# Side-chain substitutions in a minibinder against the NrdR ATP-cone domain

The surface covered by the binder was a mostly helical patch and an adjoining loop on the ATP-cone domain of the transcriptional repressor NrdR from Clostridium novyi. The helical part presented valines and other small side chains among charged ones, and the loop carried lysine and arginine. The binder, a 68-residue miniprotein, faced this surface with two helices.

Target sequence: VLVIKRDSNREYFDKTKIINGLVKACQKRPISRVQIDSIADEIEKKMNNDMLTEVKSEYIGELIMEKLKEIDEVSYVRFASVYRQFKDINT

Starting binder sequence: SSYDRFIALLKEILKYLMEDEDVKKAKELFDIIQNLIDQYDDYAKIGDEKGAEEDIKTAREKTKEVLA

Modelled complex:
């Protein structure tokens, strides 16, 4: 699955990048590494089950936020705020 | 409880952050969110409900100032 970045660059989906972002967002939260790995696996599984070949990075971000909102609302807010800042600063 | 008010305020500030086109205001709101989370966690660890409520109040006041 190719991820289309905001600047129109493309890169292959990298589950490790998702996991690293989740670890950072869930810092100091009662969220296990197993739960974090499960979220990343579910996102990958969803894209494969939907037969997606290309996705916008915003789509992945929204899936992450949906999963975090279900698990820990504080982690959700932290991730969303970082994602928003990245959007404004990162070109 | 203080947790419910904490979460409600976080979501409110996040909504402003996601909707605001002003980069400087967005950065200020981001900083308020981070500080609110960190301080609330510190107060919650020691069971200081008064401190947690003051943290919430301070963050709300700062948010109003940013949006003014």
């Amino acid at each position: 699955v190719l991820v289309i970045k905001r600047d129109s660059n493309r890169e292959y989906f990298d589950k490790t990048k998702i996991i690293n972002g989740l670890v950072k967002a869930c810092q100091k939260r009662p969220i296990s590494r197993v739960q974090i790995d499960s979220i990343a696996d579910e996102i990958e599984k969803k894209m494969n089950n939907d037969m997606l070949t290309e996705v916008k990075s915003e789509y992945i971000g929204e899936l992450i936020m949906e999963k975090l909102k279900e698990i820990d609302e504080v982690s959700y807010v932290r991730f969303a705020s970082v994602y928003r800042q990245f959007k404004d600063i990162n070109t | 409880s203080s947790y419910d008010r904490f979460i409600a305020l976080l979501k409110e500030i996040l909504k402003y952050l996601m909707e605001d086109e002003d980069v400087k205001k967005a950065k200020e709101l981001f900083d308020i969110i981070q500080n609110l989370i960190d301080q609330y966690d510190d107060y919650a660890k020691i069971g200081d409900e008064k401190g947690a409520e003051e943290d919430i109040k301070t963050a709300r006041e700062k948010t109003k100032e940013v949006l003014a």

All structures and outcomes here were computational predictions, not laboratory measurements. Each mutant was built on the best design so far and compared with it.

## The helix faces opposite target Glu73 and Val77

The I33S mutation replaced an isoleucine in binder helix 2 that rested against target Val77. In our computational screen, it was predicted to weaken binding. The mutant could not be placed reliably on the target, but a small, polar serine probably gave the valine less nonpolar cover.

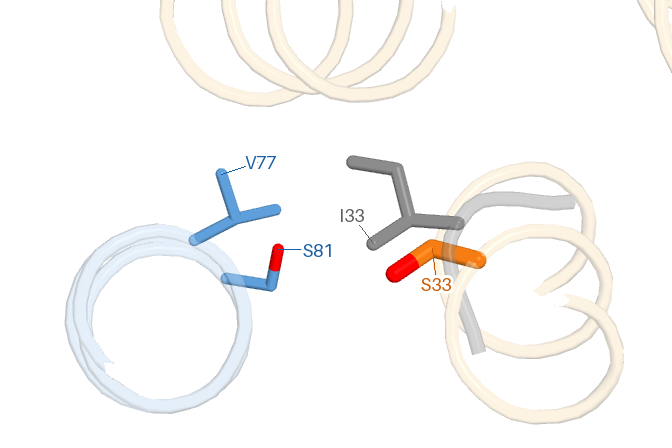
I33S near target Val77 and Ser81, with the old side chain in gray, the new one in orange and target residues in blue. Only one of the repeated predictions is pictured each time, with dashes for its possible hydrogen bonds; the discussion ignores those that don't recur across predictions.

In helix 1, I7R changed an isoleucine that lay against target Glu73. Were the binder to take on this mutation, the predicted result would be weaker binding. No dependable complex emerged. Although arginine can pair with glutamate, this position may have needed a compact nonpolar group more than a complementary charge.

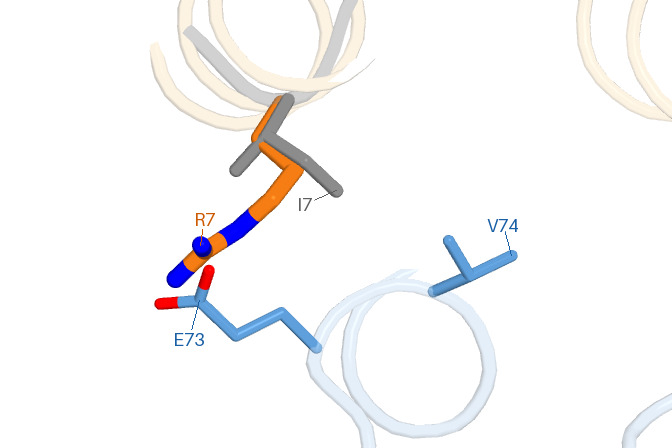
I7R, superimposed on the earlier design's pose, near target Glu73 and Val74.

I33W put tryptophan in place of the binder isoleucine next to target Val77. Our calculations indicated that it disfavored complex formation, and the starting design was kept. The binding geometry was uncertain, but the serine and tryptophan results together suggested a preference for a medium-sized nonpolar side chain.

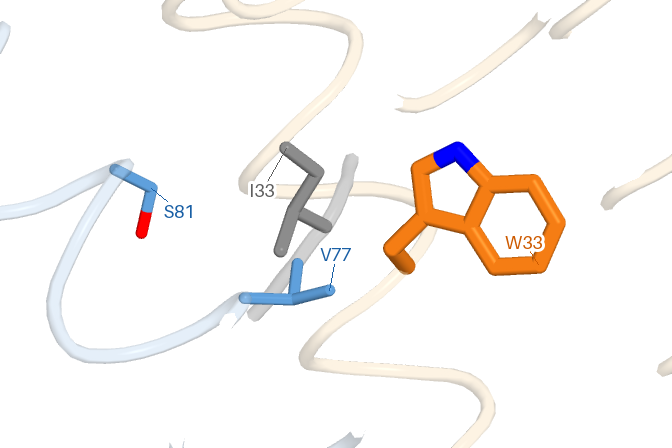
I33W with target Val77 and Ser81.

## The target's basic loop

D41L replaced a helix 2 aspartate that formed a salt bridge with target Arg29. Its predicted effect on binding was favorable, and the mutant became the best design so far. Leu41 lay against target Lys28 and Arg29, and binder Asp42 gained a salt bridge to Lys28, while binder Gln34 lost its hydrogen bond to target Arg78. Lysine and arginine have long hydrocarbon stems, so leucine probably helped by covering these while its neighbor supplied the charge pairing.

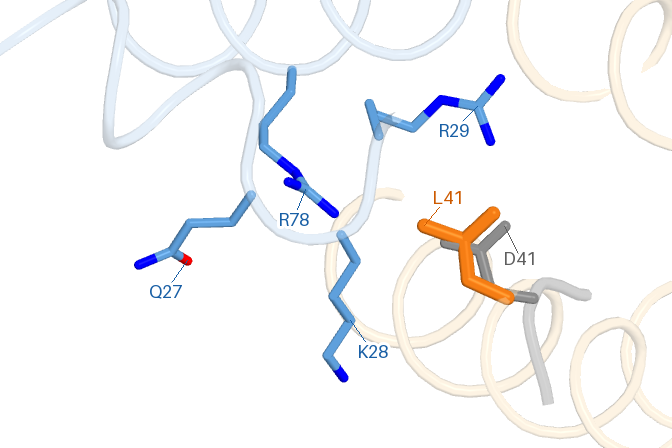
D41L with target Gln27, Lys28, Arg29 and Arg78.

L17H + D42A altered two separate sites. Binder Leu17, in helix 1, had touched target Ser81 and Arg84 and made a backbone hydrogen bond to the latter, and binder Asp42 had paired with target Lys28. The predicted affinity trailed far behind that of the best design so far, and no reliable arrangement was found. Losing the leucine contact, the salt bridge or both could have been responsible.

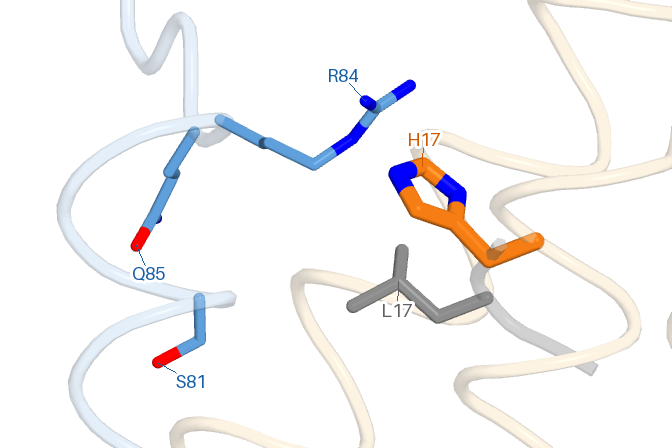
The L17H site of the double mutant, with target Ser81, Arg84 and Gln85.

## The helical patch from target Glu73 to Ser81

L10I + I37W changed a helix 1 leucine touching target Val77 and a helix 2 isoleucine touching target Val74 and Arg78. Set against the best design so far, the mutant's computed affinity came out far behind. Its contacts could not be assigned with confidence. Tryptophan may have crowded the interface, although the altered branching at position 10 could also have contributed.

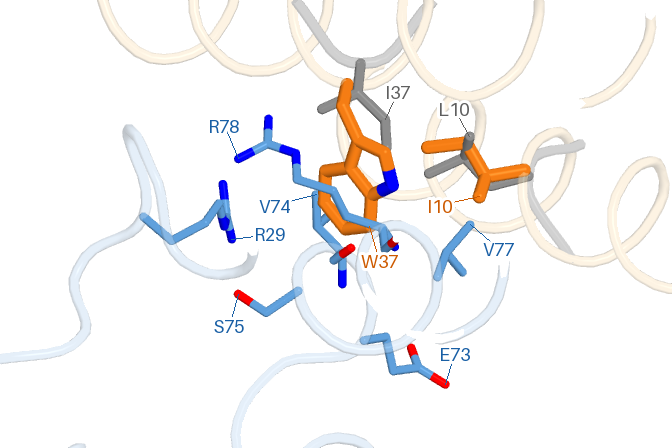
L10I + I37W, superimposed on the earlier design's pose, with target residues including Val74, Val77 and Arg78.

I33L + I37W combined the same tryptophan with a change at binder Ile33, which in the best design so far touched target Val77 and Ser81. In our screen, the pair was predicted to weaken binding greatly, again without a trustworthy structure. The shared I37W was the likeliest cause in both double mutants, but it was never tested alone.

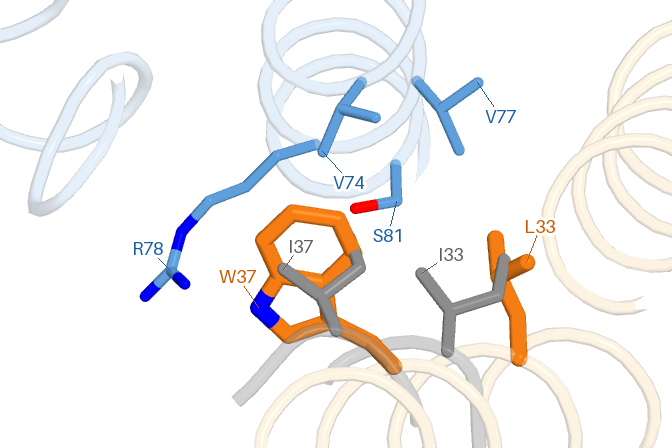
I33L + I37W with target Val74, Val77, Arg78 and Ser81.

L14Y replaced a helix 1 leucine nestled among target Tyr76, Val77, Ala80 and Ser81. Were the binder to adopt it, the expected result would be a large loss of binding. The modelling gave no convincing complex, plausibly because a rigid ring bearing a hydroxyl did not fit the space that leucine had filled.

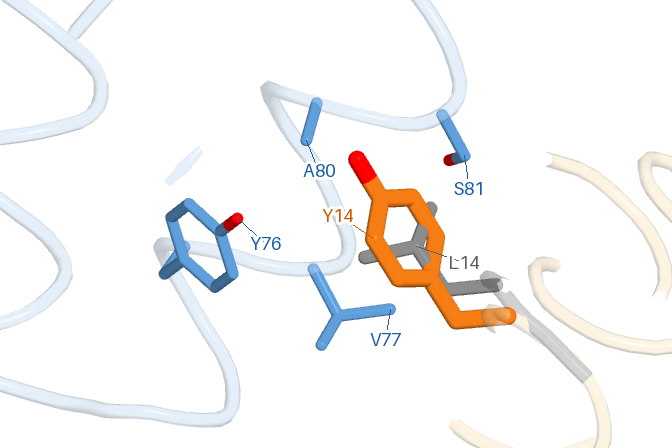
L14Y with target Tyr76, Val77, Ala80 and Ser81.

I7L + V23E changed the binder isoleucine beside target Glu73 and a helix 2 valine with no persistent target contact. Our calculations indicated that the pair favored complex formation, and both mutations were carried forward with D41L. Leu7 still met Glu73, Glu23 made no lasting contact, and binder Tyr3 now reached target Val74. Leucine's shape may have let helix 1 settle better, but the contributions of the two mutations could not be separated.

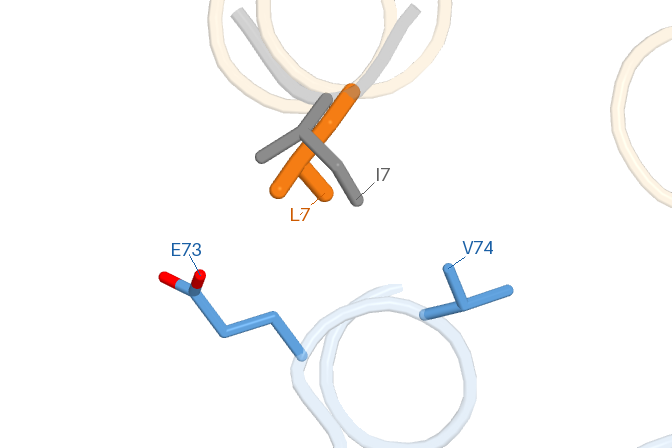
The I7L site of the double mutant, with target Glu73 and Val74.

L7N + L14M exchanged two helix 1 leucines, one against target Glu73 and the other among target Tyr76, Val77, Ala80 and Ser81. The prediction for binding was strongly unfavorable, and the binder's placement was unresolved. Asparagine may have offered too little nonpolar surface, and flexible methionine may have fitted less snugly, but neither effect was isolated.

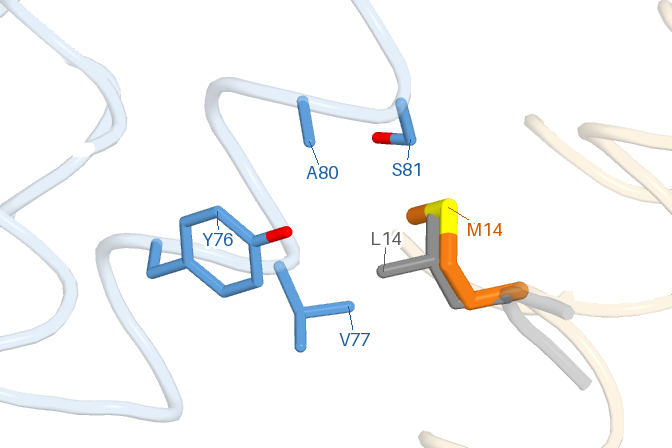
The L14M site of the double mutant, with target Tyr76, Val77, Ala80 and Ser81.

L14V shortened the binder side chain within that same cluster of target residues. The modelled affinity fell far short of that of the best design so far, with no well-defined complex. Valine probably could not reach as far as leucine, and it is less suited to helices. Together with L14Y, this suggested narrow limits on size and shape at position 14.

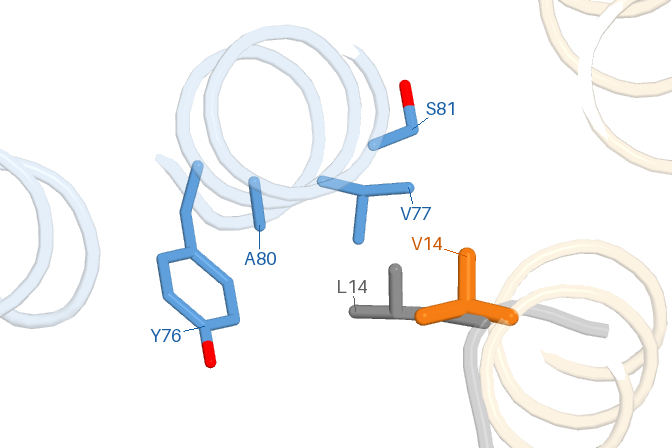
L14V with target Tyr76, Val77, Ala80 and Ser81.

## The flanks at target Glu73, Arg84 and Gln85

F30Q replaced a helix 2 phenylalanine that lay across target Ser81, Val82 and Gln85. The mutant's predicted affinity came out about even with that of the best design so far, and Phe30 was retained. Gln30 touched only Ser81, while binder Ile33 regained contact with target Val77. Either the ring contributed little or this small rearrangement made up for its loss.

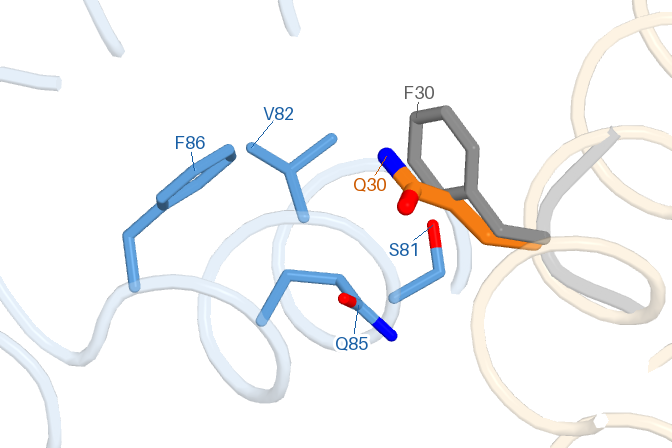
F30Q with target Ser81, Val82, Gln85 and Phe86.

K11R exchanged the helix 1 lysine that formed a salt bridge with target Glu73. In our screen, it was predicted to leave binding essentially unchanged, and it was not carried forward. Arg11 kept the salt bridge and leaned against Glu73, and binder Leu10 picked up a contact with target Val74. Either positive side chain appeared sufficient for this pairing.

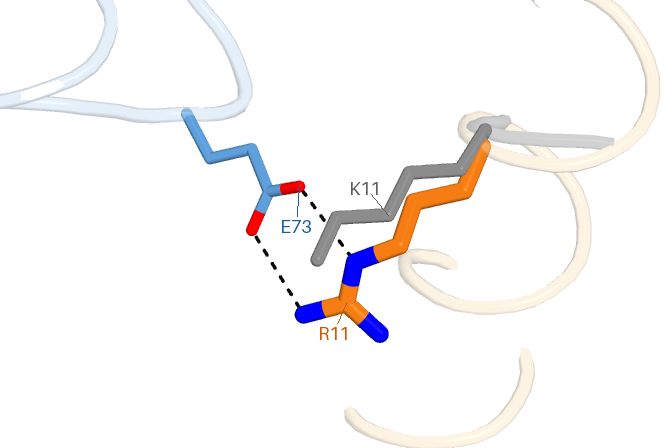
K11R with target Glu73.

L17F enlarged the binder leucine that contacted target Ser81 and Arg84 and hydrogen-bonded to Arg84 through its backbone. Were the binder to carry it, the predicted result would be a loss of affinity. Phe17 touched both residues and also target Gln85, but the backbone hydrogen bond was absent and binder Leu14 lost contact with target Tyr76. The ring may have displaced this end of helix 1, costing more than its added contact returned.

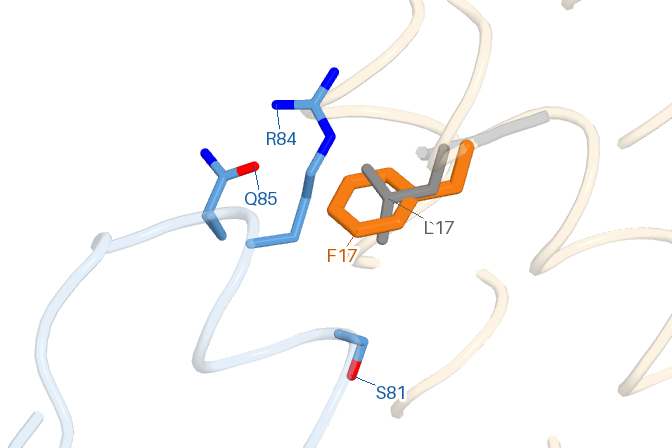
L17F with target Ser81, Arg84 and Gln85.

D20I changed an aspartate in the loop between binder helices 1 and 2, whose backbone was hydrogen-bonded to target Arg84. Our calculations indicated that it favored complex formation, and the mutant became the best design so far. The backbone bond persisted, binder Glu23 gained a salt bridge to Arg84, and binder Leu10 reached target Val74. Because the isoleucine side chain made no evident target contact, the benefit may have come from removing a negative charge near Glu23, freeing that residue to pair with the arginine.

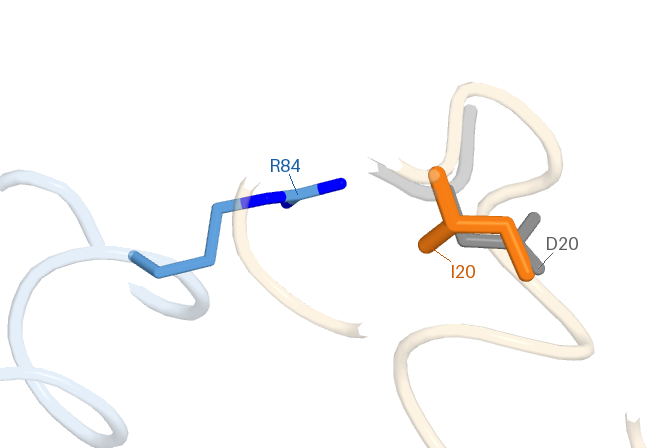
D20I with target Arg84.

I20T placed a smaller, polar residue at the same loop position, where isoleucine had engaged target Arg84 only through its backbone. The predicted effect on binding was roughly neutral, so Ile20 stayed. Thr20 preserved the hydrogen bond. This supported the inference that losing aspartate had mattered more than gaining a hydrophobic side chain.

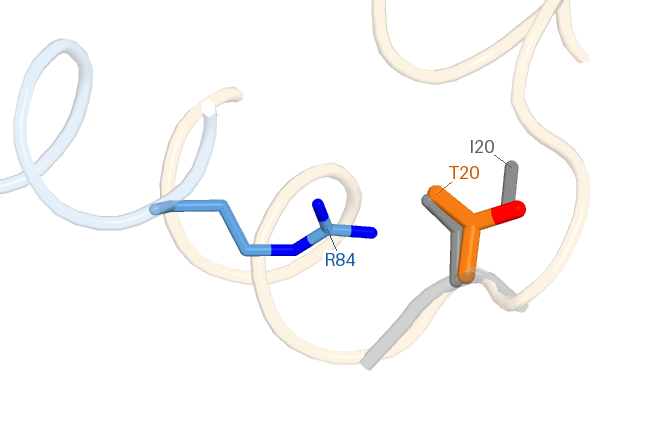
I20T with target Arg84.

L7W introduced a large aromatic group where binder Leu7 met target Glu73. The computed affinity trailed that of the best design so far by a wide margin. Trp7 hydrogen-bonded to Glu73 and touched both it and target Val77. However, binder Tyr3 and Leu10 lost contact with target Val74, and binder Lys11 no longer lay closely against Glu73. The bulky ring seemed to make its own contacts at the expense of its neighbors along the helix.

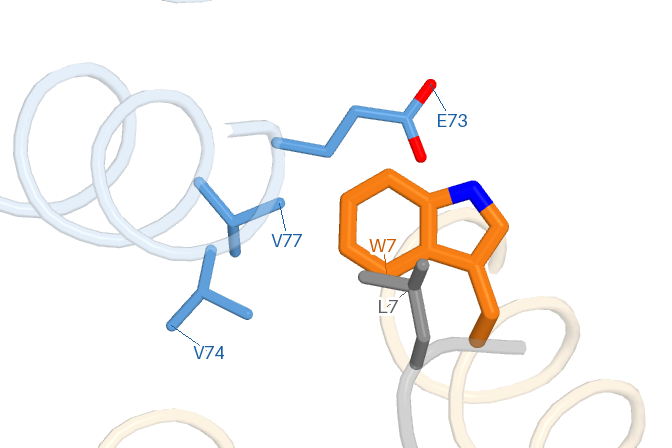
L7W with target Glu73, Val74 and Val77.

E23Q + I33Q changed the binder glutamate paired with target Arg84 and the binder isoleucine then resting on target Ser81. Set against the best design so far, the predicted affinity came out behind, and neither mutation was kept. Gln23 had no stable target contact, while Gln33 hydrogen-bonded to Ser81. Packing was also lost between binder Lys11 and target Glu73, and between binder Leu17 and target Ser81 and Arg84. The new hydrogen bond apparently did not repay these losses and the missing salt bridge, though each mutation's share was unknown.

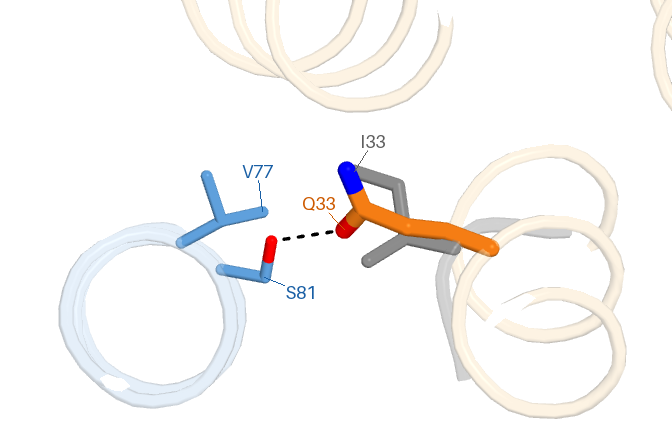
The I33Q site of the double mutant, with target Val77 and Ser81.

## The interface as a whole

The best design overall carried I7L + D20I + V23E + D41L. It was predicted to bind far better than the starting design, and its interface was modelled with confidence.

Final binder sequence: SSYDRFLALLKEILKYLMEIEDEKKAKELFDIIQNLIDQYLDYAKIGDEKGAEEDIKTAREKTKEVLA

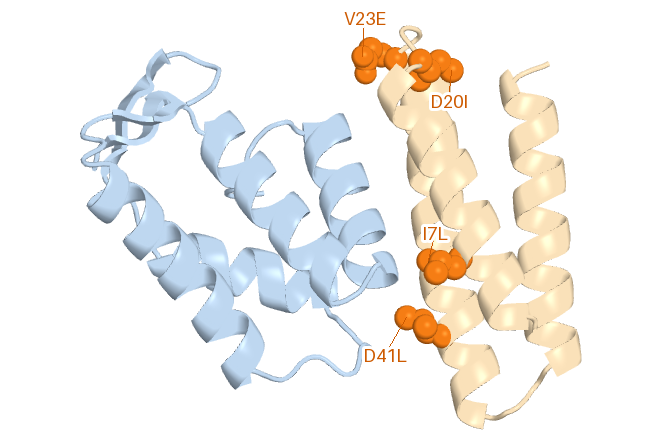
The final complex, with the target in pale blue, the binder in pale orange and side chains that differ from the start as orange spheres.

The predictions favored a binder that covered the target's helical patch with medium-sized aliphatic side chains: Leu7, Leu10, Leu14 and Leu17 on helix 1, and Ile33 and Ile37 on helix 2. Leu14, seated among target Tyr76, Val77, Ala80 and Ser81, showed the clearest need for a particular shape. Binder Tyr3, Phe6, Met18, Gln34 and Asp38 also made contacts but were not varied.

Around this center, the preferred design placed Leu41 against target Lys28 and Arg29, and paired binder Lys11, Glu23 and Asp42 with target Glu73, Arg84 and Lys28, respectively. Binder position 20 contacted the target through its backbone and did better with isoleucine or threonine than with aspartate. Arginine at position 11 and glutamine at position 30 were tolerated.

The predictions argued against aromatic bulk at binder positions 7, 14, 17 and 33, and probably 37. They also disfavored valine at 14, arginine at 7 and serine at 33. Overall, they favored closely fitting nonpolar side chains in the center and complementary charges at the edges, without side chains so large that they disturbed neighboring contacts.